The target is a DNA-binding transcriptional regulator of the MarR family from Anaerotignum, possibly a single domain of it. The site is mostly helical, with hydrophobic patches bordered by charged side chains and loops.

Target sequence: MQPKISFCLEWKMVSNLMRHSANACTTCVEATNLTGMQLFILEYLYQHQEQDVFQRDLEAEFHVRRSTVTGILKGMEKKGLIQRLSVEEDARLKRIILTPQAKSLHREVEMAVVRMEKIALRGLSKAEIEVFLEILEKMKANLQEDMLTYDEQKGE

Starting minibinder, with 65 residues and two helices: MTEEERKLRAALLRMMLFFMMIIEEMAAAANDDDDDDDEDEETLKLAFNMLSYYIKQVRELLRRA

Predicted starting complex, target first:
Amino acid sequence: MQPKISFCLEWKMVSNLMRHSANACTTCVEATNLTGMQLFILEYLYQHQEQDVFQRDLEAEFHVRRSTVTGILKGMEKKGLIQRLSVEEDARLKRIILTPQAKSLHREVEMAVVRMEKIALRGLSKAEIEVFLEILEKMKANLQEDMLTYDEQKGE
Amino acid sequence: MTEEERKLRAALLRMMLFFMMIIEEMAAAANDDDDDDDEDEETLKLAFNMLSYYIKQVRELLRRA
Repeated sequence: MQPKISFCLEWKMVSNLMRHSANACTTCVEATNLTGMQLFILEYLYQHQEQDVFQRDLEAEFHVRRSTVTGILKGMEKKGLIQRLSVEEDARLKRIILTPQAKSLHREVEMAVVRMEKIALRGLSKAEIEVFLEILEKMKANLQEDMLTYDEQKGE
Repeated sequence: MTEEERKLRAALLRMMLFFMMIIEEMAAAANDDDDDDDEDEETLKLAFNMLSYYIKQVRELLRRA
């Protein structure tokens, strides 16, 4: 009967409460107005900073067009989070480097994770996390299938 | 806390945030047929792939237990 899924509203409420609880640790993250995708790329680059990461590596890892990745990276560059450097031997290769500002934001994210574990994730067992993953995987598959059906009607 | 458990919890939190972002983007795309919907659709495809990345990471961390 309900036009919206109350599960999604409760999830949004929980996410908002978690963000509020972490605010003491995330002031610079909030002021920078990072999108979820920019935050993902920040974390990915941080985890891979021992390696050279090129823009084409992101395209391959996430199976998306160059233009889509370029748009996200340009936004991050404008916010001072990355530099994109061409390789002298091949200008098509764009090496992506985190700035000190981005590393500082990542440190805030890490502190927020520690805080949220102590408050929001307290008492969750591995079994409960496994059930939660199964729920999320099913929801993800349903949403992806819906998007593919839409694309087929629209493009073919 | 172990390094693996820390990684697990970080991946879990990123998954939760991306799931909500996907739901909000799908709702916005359904409401607006006349603007730059192509960028929204590409953004959603990327978000699903990023979510799959997080799910894979969390599953791998759980298996190590």

Every structure and every effect on binding described here is computed, not measured. Each round makes substitutions in the best binder so far, the incumbent, and is judged against it.

Problem: What do R9F, L44F and Y54D do to the starting design?

Solution: The modelled interface deteriorates. Arg9 originally forms a salt bridge with target Glu117, while Leu44 and Tyr54 lie against target Met147 and Phe40. The variant cannot be placed reliably, so lost charge pairing and aromatic packing are only possible causes.

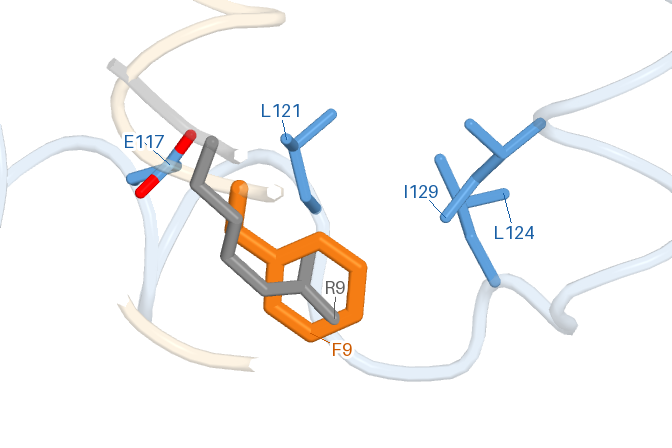
R9F near target Glu117 and Leu121, with the old side chain gray, the new one orange and target residues blue. In every panel, a dashed line is a polar contact in that particular model; the text counts only contacts that most of the models share.

Problem: How do L13M, I23L and T43M fare?

Solution: The modelled interface improves greatly, making this the incumbent. In the first helix, Met13 keeps leucine's contacts with target Val113 and Met116 and adds Met18, Glu117 and Leu121. In the second, Met43 touches target Thr68 as well as Met37. Leu23 has no lasting contact. Flexible methionines plausibly fill these surfaces better, though no substitution is tested alone.

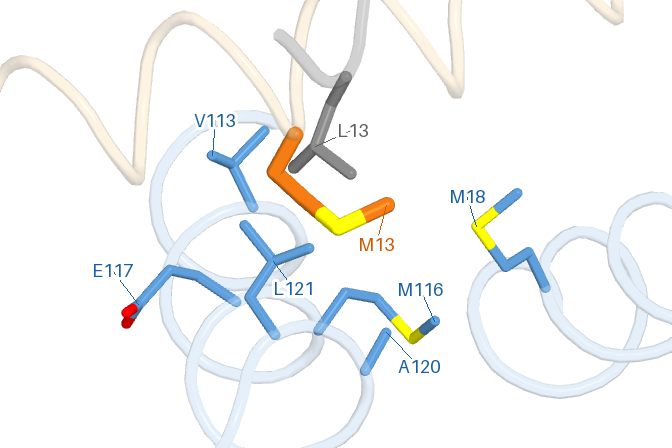
L13M among target Met18, Val113, Met116, Glu117 and Leu121.

Problem: What follows from F18I, E24D and N49T?

Solution: The modelled interface deteriorates sharply. Phe18 contacts target Leu39, Phe40, Glu43 and Val109, whereas the smaller isoleucine holds none steadily. Thr49 lacks asparagine's hydrogen bond to the backbone of target Phe62, and Asp24 keeps the salt bridge to target Arg19. Shorter reach may be the shared problem.

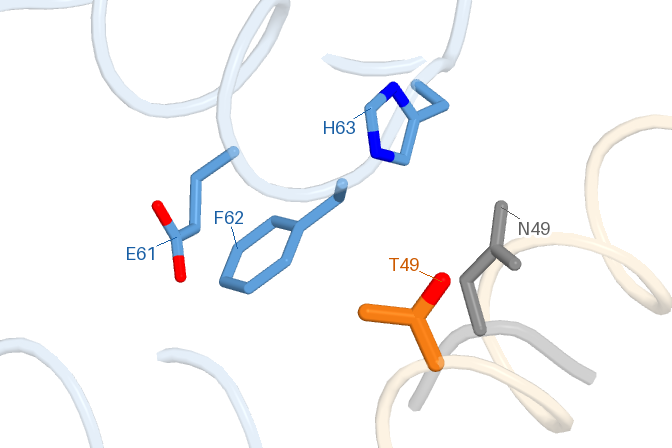
N49T beside target Glu61, Phe62 and His63.

Problem: What happens with L8F, M13Y and E25H?

Solution: A large deterioration of the modelled interface follows, with no dependable pose. In the incumbent, Leu8 touches target Ile129, Met13 fills a largely hydrophobic patch, and Glu25 hydrogen-bonds to the backbone of target Gly36. Rigid rings may fit these places poorly.

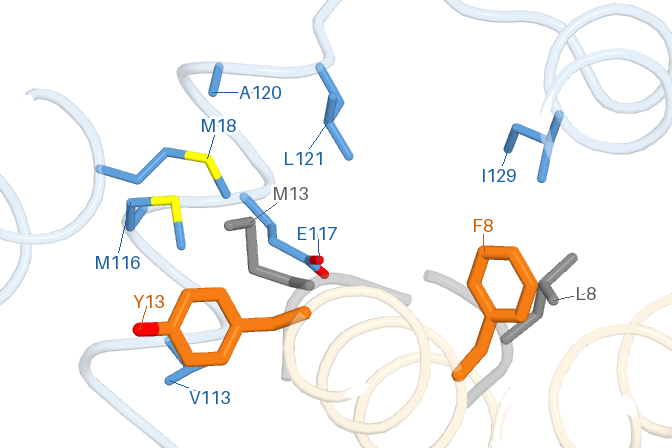
M13Y and L8F near target Met18, Val113, Leu121 and Ile129.

Problem: What is the effect of E42F and A65I?

Solution: The modelled interface deteriorates. Glu42 engages both the charge and the backbone of target Arg65; phenylalanine can do neither with its ring and finds no steady partner. At the binder's tip, Ile65 only grazes target Lys126, with which alanine makes a backbone hydrogen bond.

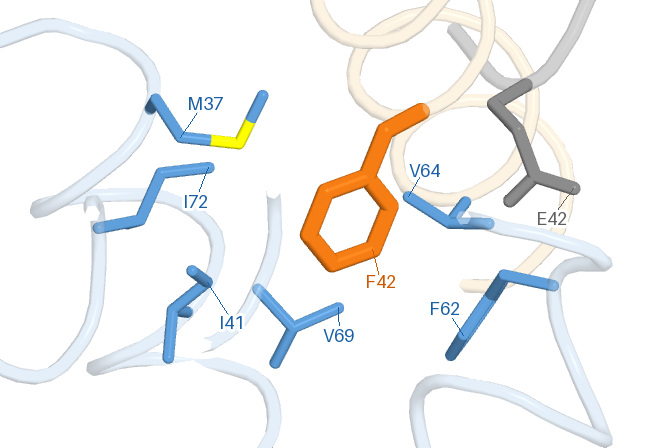
E42F near target Met37, Phe62 and Val64, with the old binder laid onto the new pose.

Problem: Where do E24I and A65K lead?

Solution: They cause the modelled interface to deteriorate. Ile24 has no charge to sustain glutamate's salt bridge with target Arg19. Lys65 loses the hydrogen bond to target Lys126, perhaps because like charges repel.

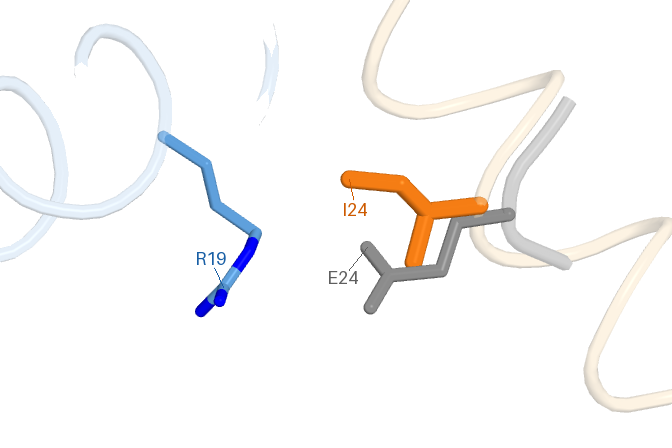
E24I beside target Arg19.

Problem: How does the binder respond to I22V, E41K and M50W?

Solution: Its modelled interface deteriorates markedly. Val22 loses isoleucine's contacts with target Gly36 and Met37. Trp50 gives up methionine's contacts with target Met37 and Ile41 while reaching Tyr44. Lys41 turns a like-charge encounter with target Asp151 into a salt bridge, which apparently cannot offset the other changes.

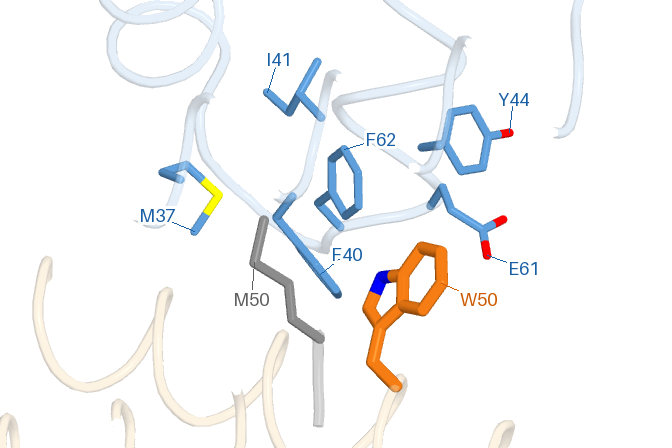
M50W among target Met37, Phe40, Ile41, Tyr44 and Phe62.

Problem: What comes of M20Q and L44I?

Solution: The modelled interface improves, and this variant becomes the incumbent. Gln20 keeps methionine's contact with target Ser15 and trades Met18 for a hydrogen bond to Asn16, suggesting that an amide suits this polar edge. Ile44, like leucine, rests on target Met147. Binder Glu25 also gains a hydrogen bond to target Thr35. Either substitution could be responsible.

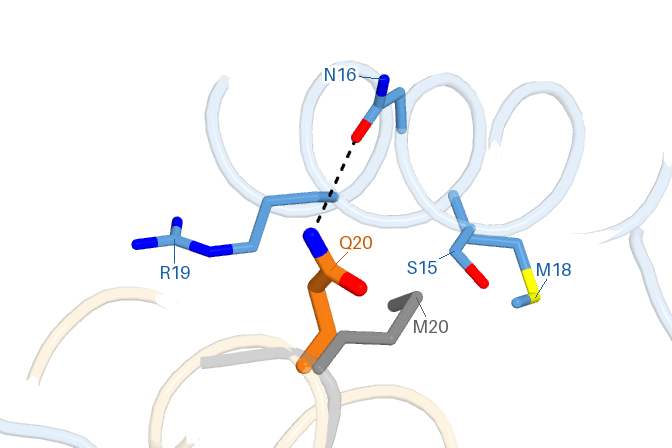
M20Q beside target Ser15, Asn16, Met18 and Arg19.

Problem: What do D38E, I44R and Y53M bring?

Solution: The modelled interface deteriorates substantially. Glu38 forms a salt bridge with target Arg65, which aspartate only brushes, and Met53 retains tyrosine's partners. Arg44, however, loses target Met147, a plausible cost of putting charge on a hydrophobic contact.

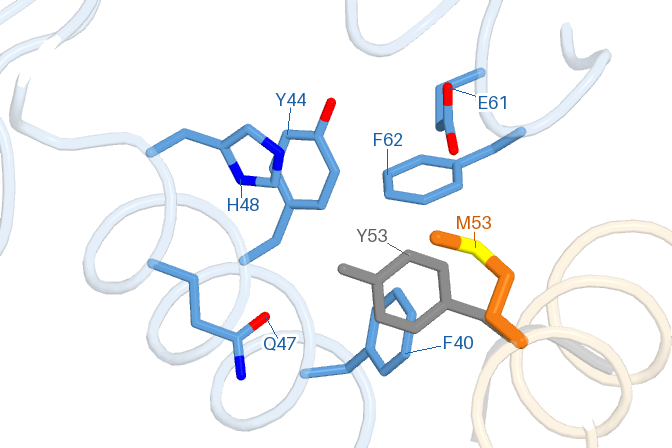
Y53M against target Phe40, Tyr44, Glu61 and Phe62.

Problem: How do M21T, E42D and M50W work out?

Solution: The modelled interface deteriorates severely, and the binder's placement becomes uncertain. In the incumbent, Met21 touches target Arg19 and Leu39, Glu42 meets target Val64 and Arg65, and Met50 sits against target Met37, Phe40 and Ile41. Shortening two side chains and enlarging another may spoil that fit.

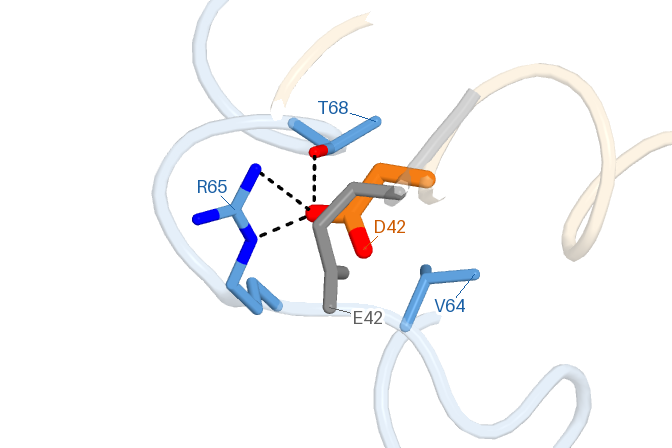
E42D near target Val64, Arg65 and Thr68.

Problem: What about E42D paired with I44R?

Solution: Here the modelled interface deteriorates greatly. Asp42 loses target Val64 but keeps the backbone bond to Arg65, adding a salt bridge there and a hydrogen bond to Thr68. Arg44 only skims target Met147 and Tyr150, again suggesting that arginine replaces isoleucine poorly.

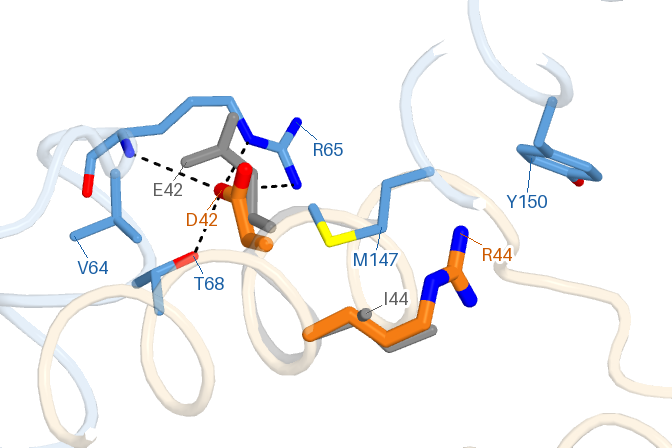
E42D and I44R near target Arg65, Thr68, Met147 and Tyr150.

Problem: What do M15A and E42D change?

Solution: The result is a steep deterioration of the modelled interface. Ala15 hardly reaches target Leu136, which methionine covers, possibly leaving a gap. Asp42 bonds with target Arg65 and Thr68 but loses Val64 and the backbone hydrogen bond.

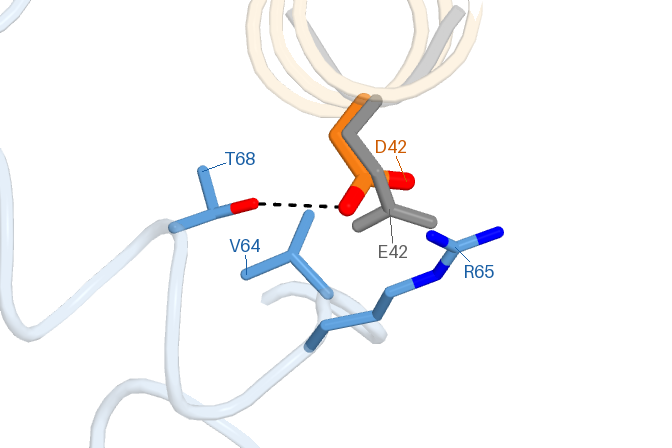
E42D alongside target Val64, Arg65 and Thr68.

Problem: How do D35P, E42D and S52E compare with the incumbent?

Solution: The modelled interface deteriorates heavily. Binder loop position 35 has no regular target contact before or after, and Asp42 again trades target Val64 for Thr68. Glu52 loses serine's hydrogen bond to target Lys140, so opposite charges alone do not ensure a pairing.

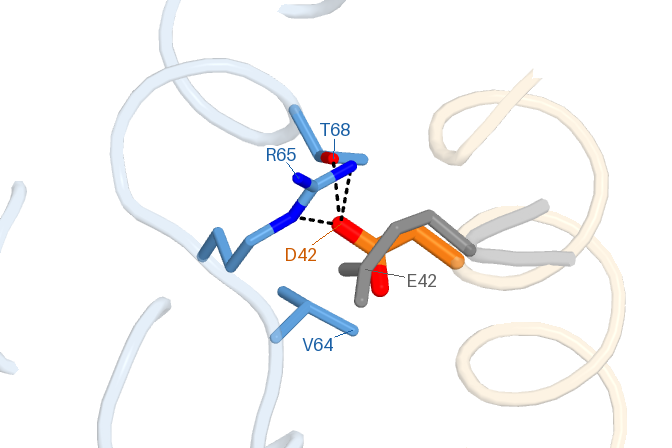
E42D with target Val64, Arg65 and Thr68.

Problem: What results from M15F, L46A and A65S?

Solution: The modelled interface deteriorates by a wide margin. Phe15 adds target Leu133 to Leu136, but Ala46 keeps only target Val64, losing leucine's contacts with Met37 and Phe62. Ser65 scarcely meets target Lys126. Lost hydrophobic packing at position 46 is one likely contributor.

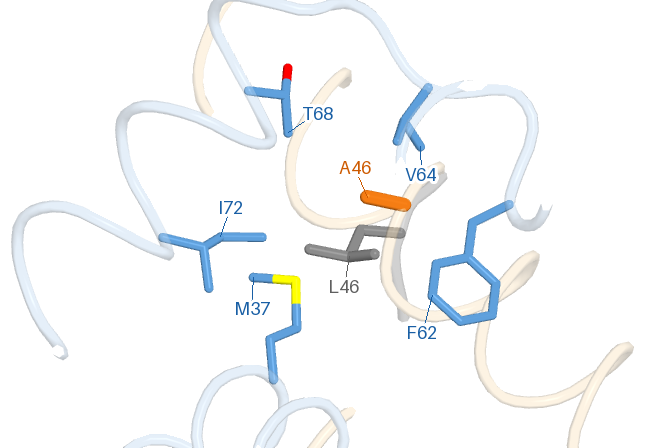
L46A facing target Met37, Phe62 and Val64.

Problem: How do E24D, E42D and S52D perform?

Solution: Together they make the modelled interface deteriorate sharply. Asp24 pairs with target Lys12 as well as Arg19, Asp42 adds bonds to target Arg65 and Thr68, and Asp52 forms a salt bridge with target Lys140. These gains do not explain the outcome, though aspartate's low helix propensity and contacts lost elsewhere might.

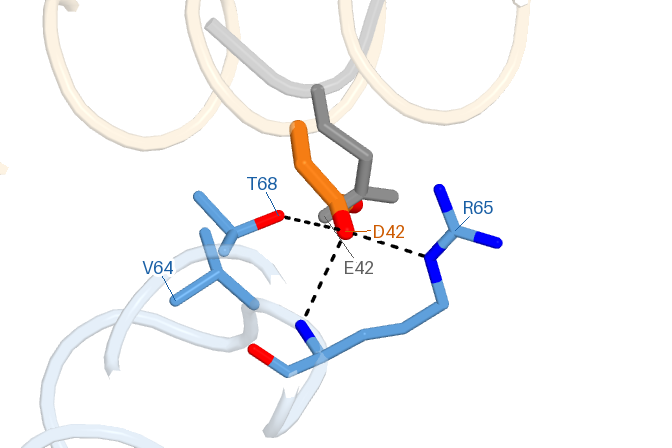
E42D next to target Val64, Arg65 and Thr68.

Problem: What happens under F18A, S52E and A65V?

Solution: The modelled interface deteriorates considerably. Ala18 touches only target Phe40, abandoning the Leu39, Val109 and Val113 patch that phenylalanine covers. Glu52 and Val65 lose the hydrogen bonds to target Lys140 and Lys126, respectively, so several losses may combine.

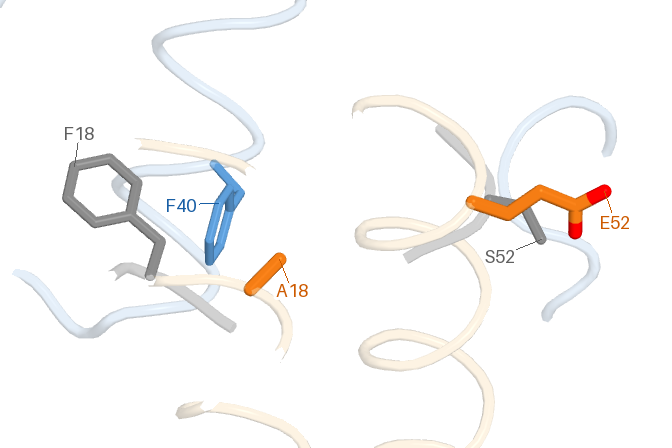
F18A and S52E, with target Phe40 drawn and the old binder laid onto the new pose.

Problem: What is the outcome of F18Q, E25L and Y53A?

Solution: A major deterioration of the modelled interface results. Polar Gln18 leaves phenylalanine's hydrophobic patch. Leu25 cannot reproduce glutamate's hydrogen bonds to target Thr35 and the Gly36 and Met37 backbone. Ala53 is too short to span target Phe40, Tyr44, Glu61 and Phe62 as tyrosine does.

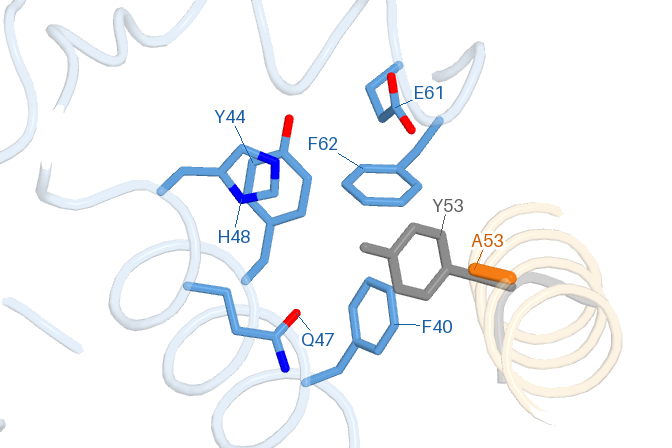
Y53A facing target Phe40, Tyr44, Glu61 and Phe62.

The best design carries L13M, I23L, T43M, M20Q and L44I. Its interface is confidently modelled and greatly improved over the start.

Final sequence: MTEEERKLRAALMRMMLFFQMILEEMAAAANDDDDDDDEDEEMIKLAFNMLSYYIKQVRELLRRA

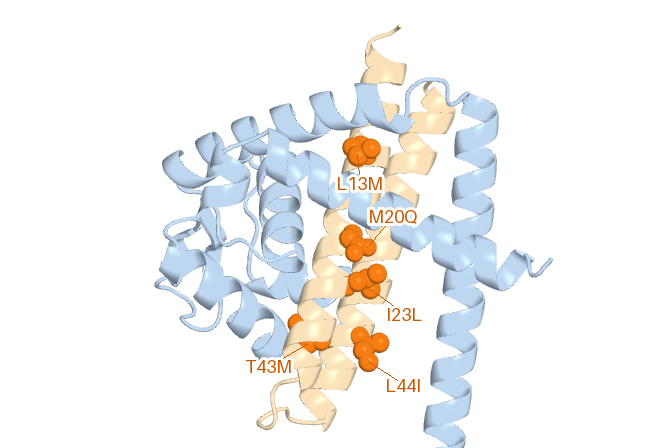
The final complex, with the target pale blue, the binder pale orange and side chains that differ from the start as orange spheres.

Because substitutions come in groups, the preferences at single positions are inferences. On the binder's first helix, the predictions favor methionine at 13 against target Met18, Val113, Met116 and Leu121, and phenylalanine at 18 over target Leu39, Val109 and Val113. On the second, they favor hydrophobic Met43, Leu46 and Met50 around target Met37, Ile44 on target Met147, and Tyr53 against the target's aromatic cluster. Binder Phe48 also packs broadly, but is never varied.

Around this core, they favor polar groups of suitable length: Gln20 for target Asn16, Glu24 for target Arg19, Glu25 for the target's Thr35 to Met37 stretch, Glu42 for target Arg65, Asn49 for the backbone of target Phe62, and Ser52 for target Lys140. Alanine is preferred at the binder's tip.

The predictions argue against shrinking the hydrophobic anchors, placing bulky rings at binder positions 13 or 50, and using arginine at 44 or aspartate at 42. In these models, added salt bridges do not rescue a design that gives up packing elsewhere.